User: The target is a bacterial Ltp family lipoprotein: DHTPLGNSSSSSKESSSNTNNTSSTFSQQQALRSAETYLKYSAFSKKGLINQLEFEGFSNSDATYAAEHCGADWNEQAFKCAQSYLLYSSFSYKGLVDQLKFEGFTSSQAEYGASKAYK

The starting nanobody, numbered sequentially, is: QVKLEESGGGLVQAGGSLRLSCAASGRTDGIDFMGWFRQTPGKERELVAAIHLFRRSAHYADSVKGRFTISRDNAKSTVYLQMNSLKPEDTAVYYCAAVDFVLQKAYWGPGTQVTVSS

Structure prediction before any mutation:
Amino acid sequence: DHTPLGNSSSSSKESSSNTNNTSSTFSQQQALRSAETYLKYSAFSKKGLINQLEFEGFSNSDATYAAEHCGADWNEQAFKCAQSYLLYSSFSYKGLVDQLKFEGFTSSQAEYGASKAYK
Amino acid sequence: QVKLEESGGGLVQAGGSLRLSCAASGRTDGIDFMGWFRQTPGKERELVAAIHLFRRSAHYADSVKGRFTISRDNAKSTVYLQMNSLKPEDTAVYYCAAVDFVLQKAYWGPGTQVTVSS
Repeated sequence: DHTPLGNSSSSSKESSSNTNNTSSTFSQQQALRSAETYLKYSAFSKKGLINQLEFEGFSNSDATYAAEHCGADWNEQAFKCAQSYLLYSSFSYKGLVDQLKFEGFTSSQAEYGASKAYK
Repeated sequence: QVKLEESGGGLVQAGGSLRLSCAASGRTDGIDFMGWFRQTPGKERELVAAIHLFRRSAHYADSVKGRFTISRDNAKSTVYLQMNSLKPEDTAVYYCAAVDFVLQKAYWGPGTQVTVSS
């Protein structure tokens, strides 16, 4: 649970911005565990991970929470994704950058990943 | 180790169809990619179609879009390539490939010949 306040969390519509804190907290943690599992077996852009979590039925807000709290370094994810592409296919440098942007990485992340992998 | 075996190749007339299968066996837990490549003599292998198992995406070469479909068997580590409206230029040896993301290792099958006669 992301609220150390504990004992008052269910109470309050408190300050709240209309969220159901109990439901969001539990569902956010489920999305986070799913994200961590995905990252064990593949590399993702932030956008791609959110899309995958939504496919599993998580709300956009829970999927976004998971992507933001899973601990991924999106530059390193771009690098890992680029490495995987280079295991089985040839790319020009520009082609590799373009493929990473297609996967949902930002331009700076794609340049980071491609430049680190293209050696 | 991962072993890949292709099947379904053969001789077919232009306009016809074939369905290739690639079965993966062994330690397949880390495989996050399976795909089909093809090669004609004197040329480099080219990607035909691929499916990313965890990213749930498929990619196709421009020359086969609309004619070929890659799919996966949910119960098995098997992928299929349905090839419709075949043309003589599709003649090649077709190779299955798989990539283990955790080990950063690629595996290749021995290949299956597809010959499209005019």

All structures and effects on binding here are predicted, not measured.

What does R56K/V102T do?

Reply: The starting design has no reliable pose, so neither Arg56 in CDR2 nor Val102 in CDR3 has known partners. The variant ranks worse and is dropped. Its pose is also uncertain, so contacts offer no explanation.

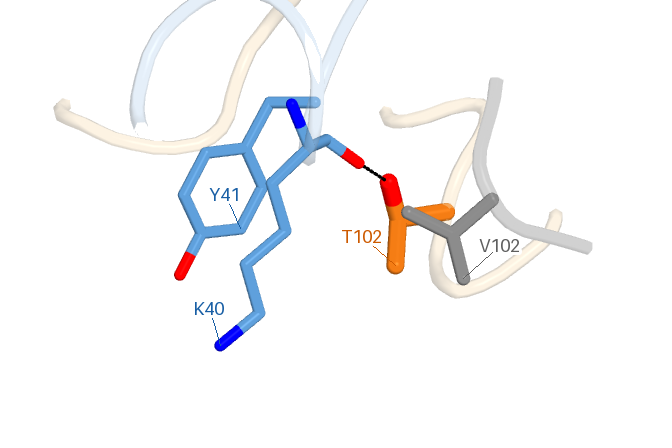
V102T near target Lys40 and Tyr41, with the old side chain gray, the new one orange and target residues blue. Only one of the repeated predictions is pictured each time, with dashes for its possible hydrogen bonds; the description keeps to bonds found in a majority of the models.

User: What about F33L/F54I?

Reply: Phe33 in CDR1 and Phe54 in CDR2 likewise have no dependable contacts. This variant ranks far better and becomes the baseline. Leu33 packs against target Tyr88, and Ile54 against target Tyr38, Tyr41 and Phe44. Smaller hydrophobic side chains may fit these aromatic surfaces more easily, though neither change can be credited alone.

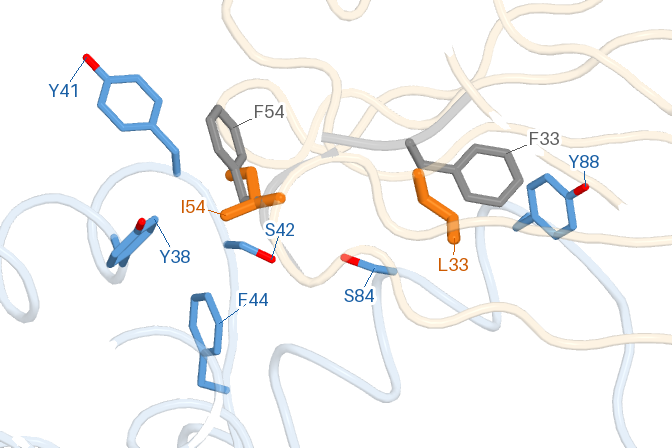
F33L/F54I with target Tyr38, Tyr41, Phe44 and Tyr88.

User: And H52S/S57H, both in CDR2?

Reply: His52 has no stable partner, and Ser57 only brushes target Glu103. The pair is expected to help and joins the baseline. Ser52 grazes target Ser42, while His57 packs against target Phe102 and Glu103 and hydrogen-bonds to the latter, plausibly because its ring offers both surface and a donor. Leu33 and Ile54 gain target Ser84 and Ser42 respectively, while Val99 loses Ser84.

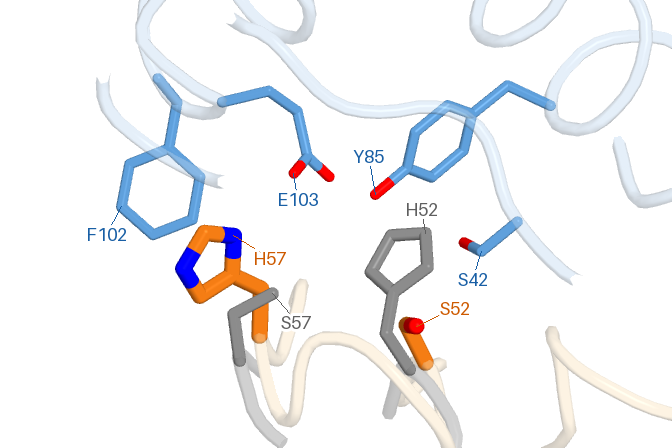
H52S/S57H with target Ser42, Phe102 and Glu103.

User: How does D32K/S52N fare?

Reply: Asp32 in CDR1 hydrogen-bonds to target Ser42, which Ser52 lightly touches. The variant comes out far behind in the prediction. The pose changes, and neither new residue finds a steady partner. Lysine cannot accept a hydrogen bond as aspartate does, which may contribute.

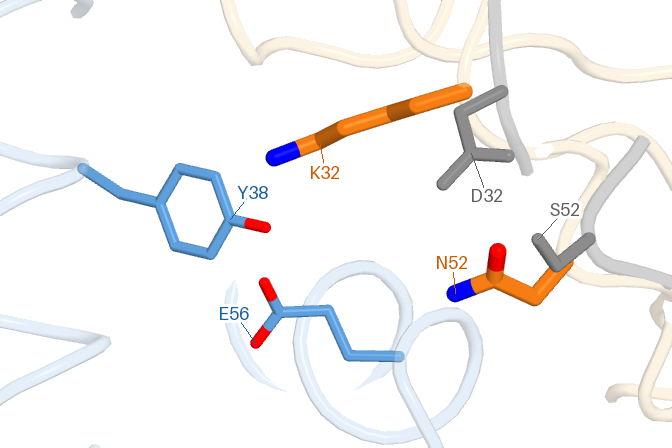
D32K/S52N near target Tyr38 and Glu56, with the old binder laid onto the new pose.

User: What happens with A58T/Q104R?

Reply: Ala58 in CDR2 skims target Phe102, and Gln104 in CDR3 rests against target Leu87. Together the changes are predicted to be very harmful. No convincing pose remains. A long, charged arginine may suit the leucine poorly, but this pair cannot establish that.

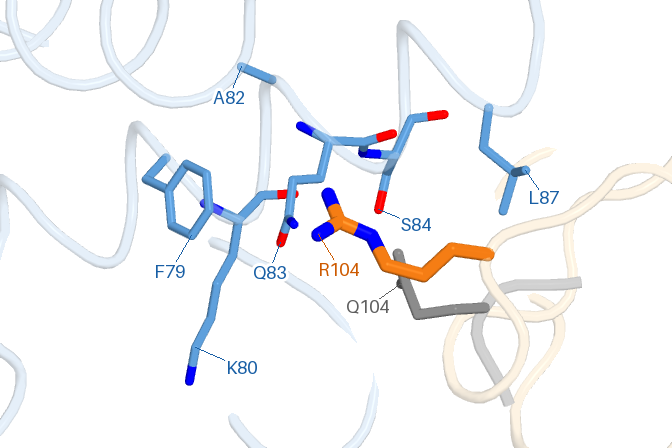
Q104R overlaid on the earlier pose, near target Gln83, Ser84 and Leu87.

User: And S52L/V99L?

Reply: Ser52 sits at the edge of target Ser42, and Val99 in CDR3 packs against target Leu87 and Tyr88. The variant ranks much worse, with no trustworthy pose. Both side chains grow, so crowding is a possible cause.

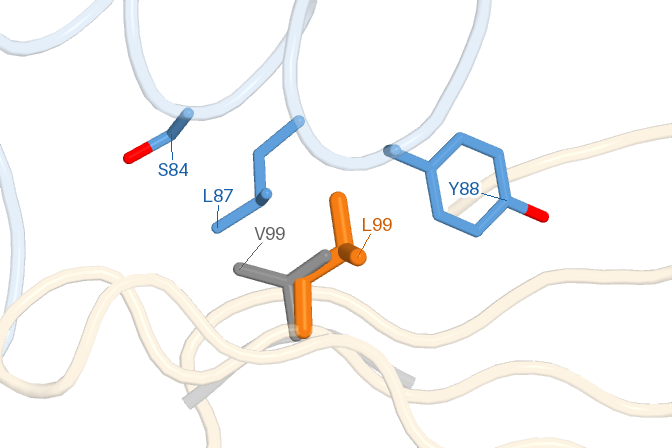
V99L overlaid on the earlier pose, near target Ser84, Leu87 and Tyr88.

User: What does L33N/Q104R do?

Reply: Leu33 lies against target Ser84, Tyr85 and Tyr88, and Gln104 against target Leu87. These changes are expected to hurt badly. The pose becomes uncertain, perhaps because polar asparagine replaces leucine's hydrophobic packing, although Q104R could also be responsible.

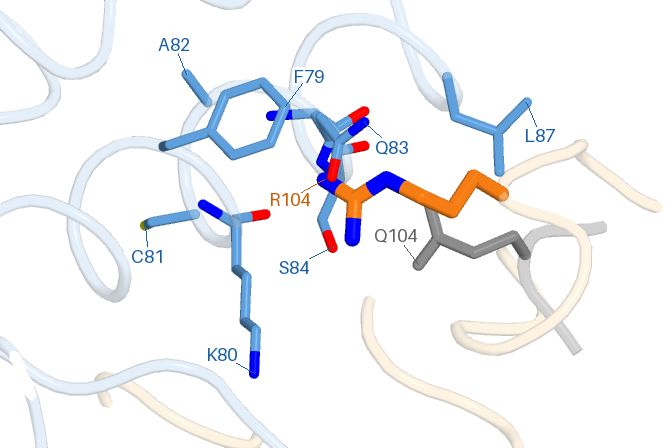
Q104R overlaid on the earlier pose, beside target Lys80, Gln83 and Leu87.

User: What if the pair is L33N/I54Y?

Reply: Leu33 has those same partners, and Ile54 contacts target Tyr38, Tyr41, Ser42 and Phe44. This ranks far below the baseline. Tyr54 keeps isoleucine's partners, but Asn33 retains only Tyr88. That target tyrosine also loses packing with binder Leu47 and hydrogen bonds to the backbones of binder Trp36 and Ala49. The losses suggest that Leu33 helps seat Tyr88 against the framework.

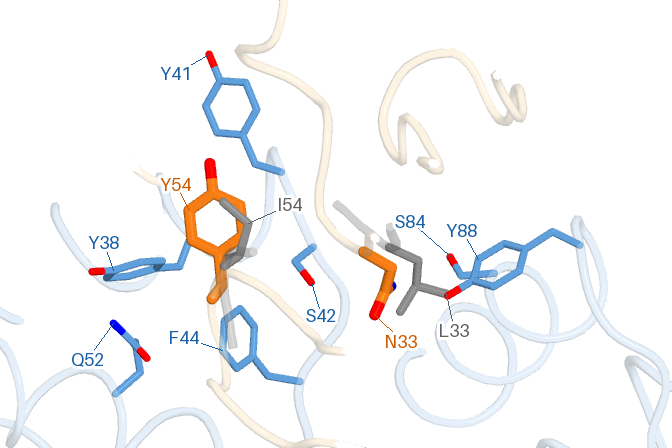
L33N/I54Y with target Tyr38, Tyr41, Ser84 and Tyr88.

User: How about R56K/A58S?

Reply: Arg56 hydrogen-bonds to target Gln52 and lies against target Phe55, while Ala58 just reaches target Phe102. The variant falls well behind in the prediction and has no reliable pose. Lysine keeps the charge but lacks arginine's flat, multi-donor tip, which may matter here.

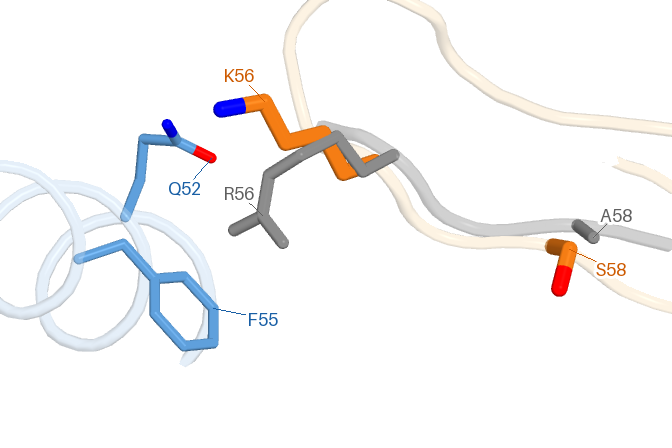
R56K/A58S with target Gln52 and Phe55.

User: And G35L/H57V?

Reply: Gly35 in CDR1 grazes target Tyr88, and His57 engages target Phe102 and Glu103. The pair is predicted to be strongly harmful, leaving the pose unresolved. Valine's side chain cannot hydrogen-bond to Glu103, and leucine may crowd Tyr88.

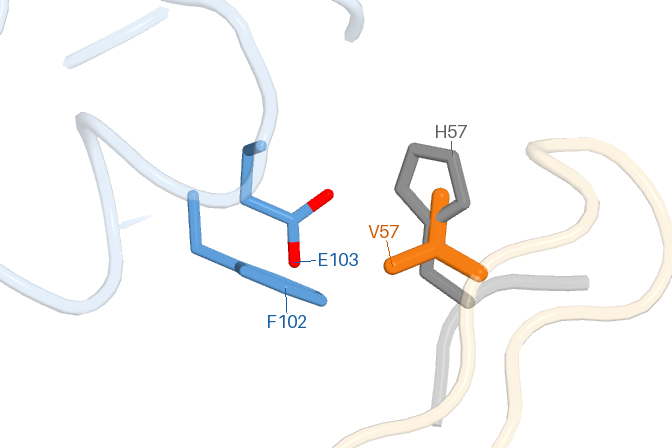
H57V with target Phe102 and Glu103.

User: What about A97L/A106G in CDR3?

Reply: Ala97 packs against target Tyr88, and Ala106 brushes target Leu87. The variant ranks far worse, without a dependable pose. Leucine may overfill the space beside Tyr88, or glycine may loosen the loop.

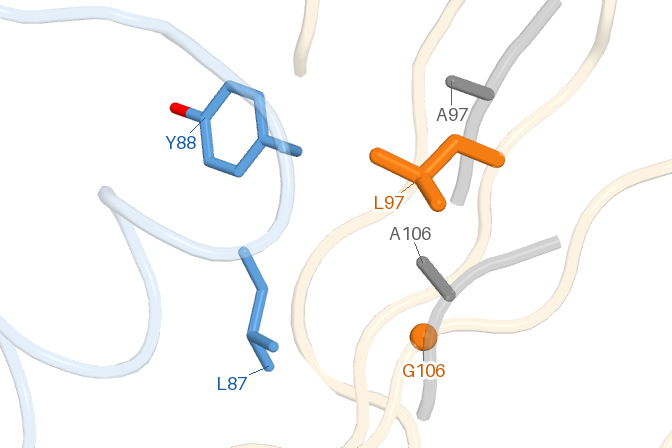
A97L/A106G with target Leu87 and Tyr88.

User: How does D29Y/I54L do?

Reply: Asp29 in CDR1 has a glancing contact with target Tyr41, and Ile54 sits among target Tyr38, Tyr41, Ser42 and Phe44. The changes are expected to hurt considerably. With no credible pose, it is unclear whether the added ring or leucine's different branching is responsible.

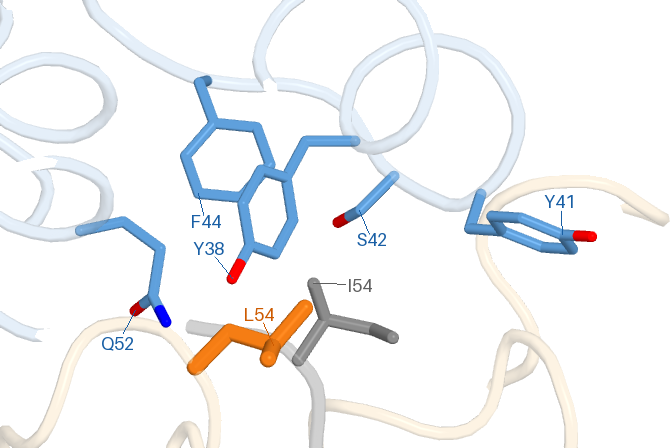
I54L with target Tyr38, Tyr41, Ser42 and Phe44.

User: And M34Y/A106I?

Reply: Met34 in CDR1 only skims target Tyr88, as Ala106 does target Leu87. This variant comes out far behind in the prediction, with no settled pose. Position 34 usually points into a nanobody's core, so tyrosine might disturb the binder itself.

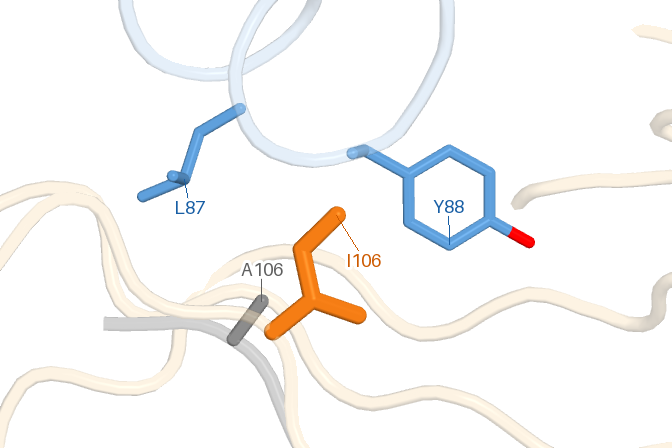
A106I overlaid on the earlier pose, near target Leu87 and Tyr88.

User: What does D32H/H57R do?

Reply: Asp32 hydrogen-bonds to target Ser42, and His57 to target Glu103 while packing against Phe102. The variant ranks much worse and loses its defined pose. Arginine could in principle pair with Glu103, but it may be too long, or losing Asp32 may outweigh any gain.

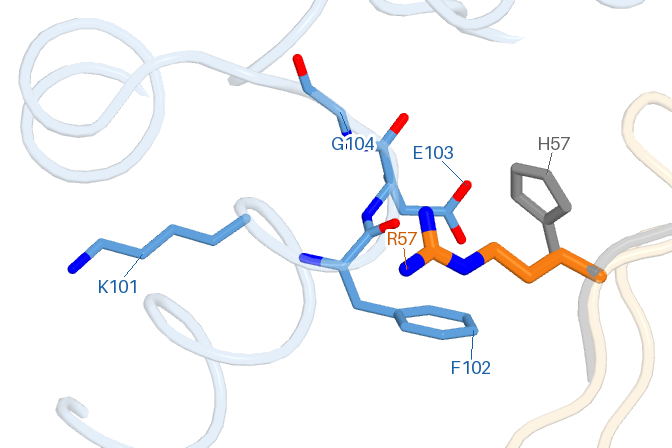
H57R overlaid on the earlier pose, near target Phe102 and Glu103.

User: What happens with R55Y/A106R?

Reply: Arg55 in CDR2 hydrogen-bonds to target Ser42 and the Ala43 backbone, packs against Phe44 and Glu103, and forms a salt bridge with Glu103. Ala106 grazes target Leu87. The pair is predicted to be harmful.

Tyr55 keeps only the packing, while Arg106 lies against target Tyr88 and hydrogen-bonds to the Leu87 and Tyr88 backbones. Binder Asp32 switches from target Ser42 to Ser84, and binder Phe101 loses target Lys40. The new contacts apparently fail to make up for Arg55's polar network.

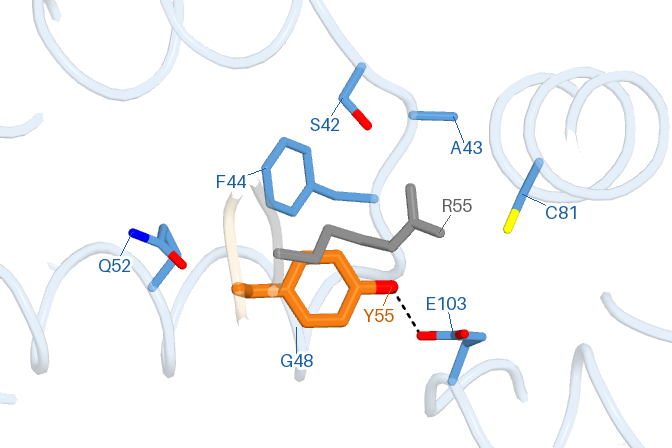
R55Y with target Ser42, Ala43, Phe44 and Glu103.

User: And G30M/D32T in CDR1?

Reply: Gly30 brushes target Tyr41, and Asp32 bonds to target Ser42. The variant ranks far worse, and its placement is uncertain. Methionine may restrict the loop, or threonine may be too short to replace aspartate.

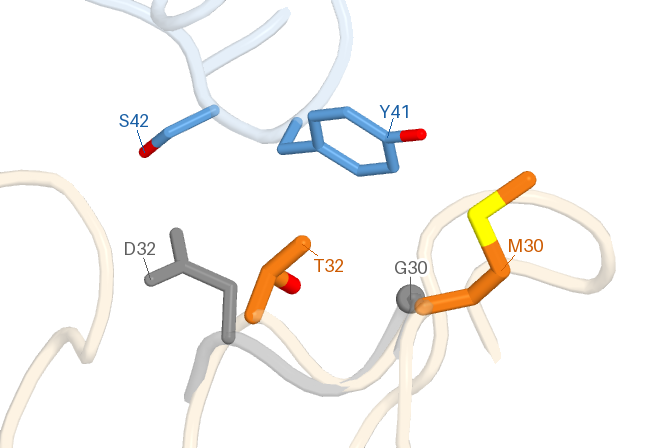
G30M/D32T overlaid on the earlier pose, near target Tyr41 and Ser42.

User: How about D32N/R55A?

Reply: Asp32 and Arg55 both hydrogen-bond to target Ser42, and Arg55 also reaches target Ala43, Phe44 and Glu103. The changes are expected to hurt severely, and no reliable pose emerges. Alanine cannot supply the salt bridge or side-chain hydrogen bonds, which could explain this even if asparagine is tolerated.

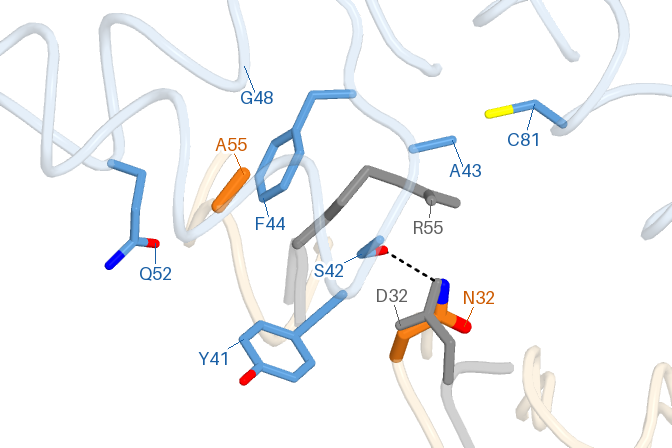
D32N/R55A with target Ser42, Ala43 and Phe44.

User: What does I54Y/A58T do?

Reply: Ile54 contacts target Tyr38, Tyr41, Ser42 and Phe44, and Ala58 skims target Phe102. The variant comes out ahead in the prediction and becomes the baseline. Tyr54 keeps all those partners except Phe44, Thr58 still only skims Phe102, and binder Arg56 gains a hydrogen bond to target Asn51.

That bond or aromatic packing may account for the gain, but neither change is isolated. The result also points to L33N and Q104R as the likelier problems when I54Y and A58T appeared earlier.

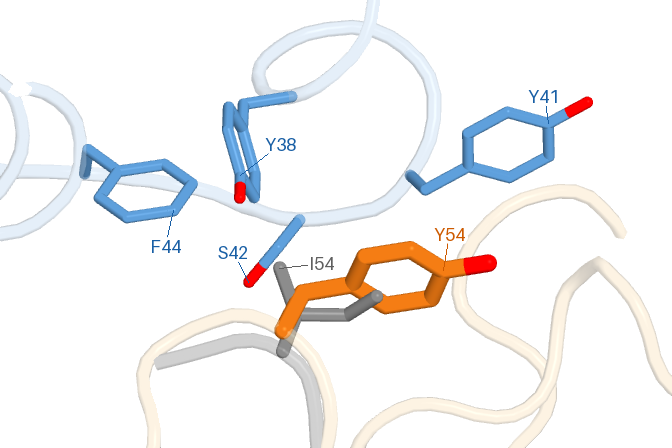
I54Y with target Tyr38, Tyr41, Ser42 and Phe44.

User: Which design is best overall?

Reply: The one carrying F33L/H52S/F54Y/S57H/A58T ranks far better than the start, with a moderately confident predicted interface. Its sequence is: QVKLEESGGGLVQAGGSLRLSCAASGRTDGIDLMGWFRQTPGKERELVAAISLYRRHTHYADSVKGRFTISRDNAKSTVYLQMNSLKPEDTAVYYCAAVDFVLQKAYWGPGTQVTVSS

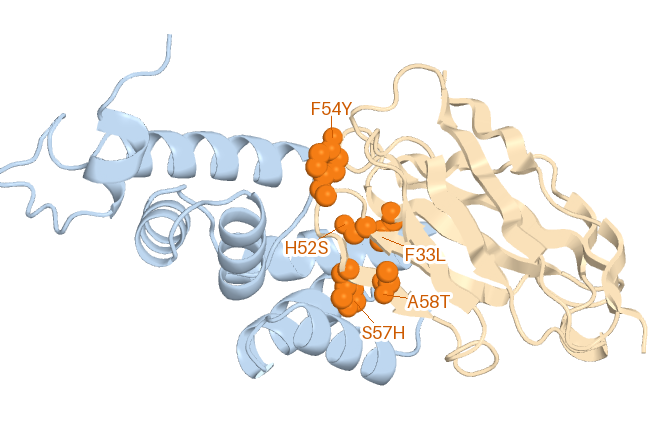
The final complex, with the target pale blue, the binder pale orange and side chains that differ from the start as orange spheres.

User: What does this target want from a binder?

Reply: The predictions favor a snug, mostly hydrophobic seat for target Tyr88, formed by binder Leu33, Phe37, Leu47, Ala50, Ala97 and Val99, with backbone hydrogen bonds from Trp36 and Ala49. Around target Tyr41, they favor packing from binder Phe101, Val102 and either tyrosine or isoleucine at position 54.

The favored polar contacts come from binder Asp32 to target Ser42, Arg55 to Ser42 and Glu103, Arg56 to Asn51 and Gln52, and His57 to Glu103.

They argue against replacing those polar residues, putting asparagine at 33 or arginine at 104, and adding bulk at 35, 52, 97 or 99. Because every change came in a pair, each single-position preference remains an inference.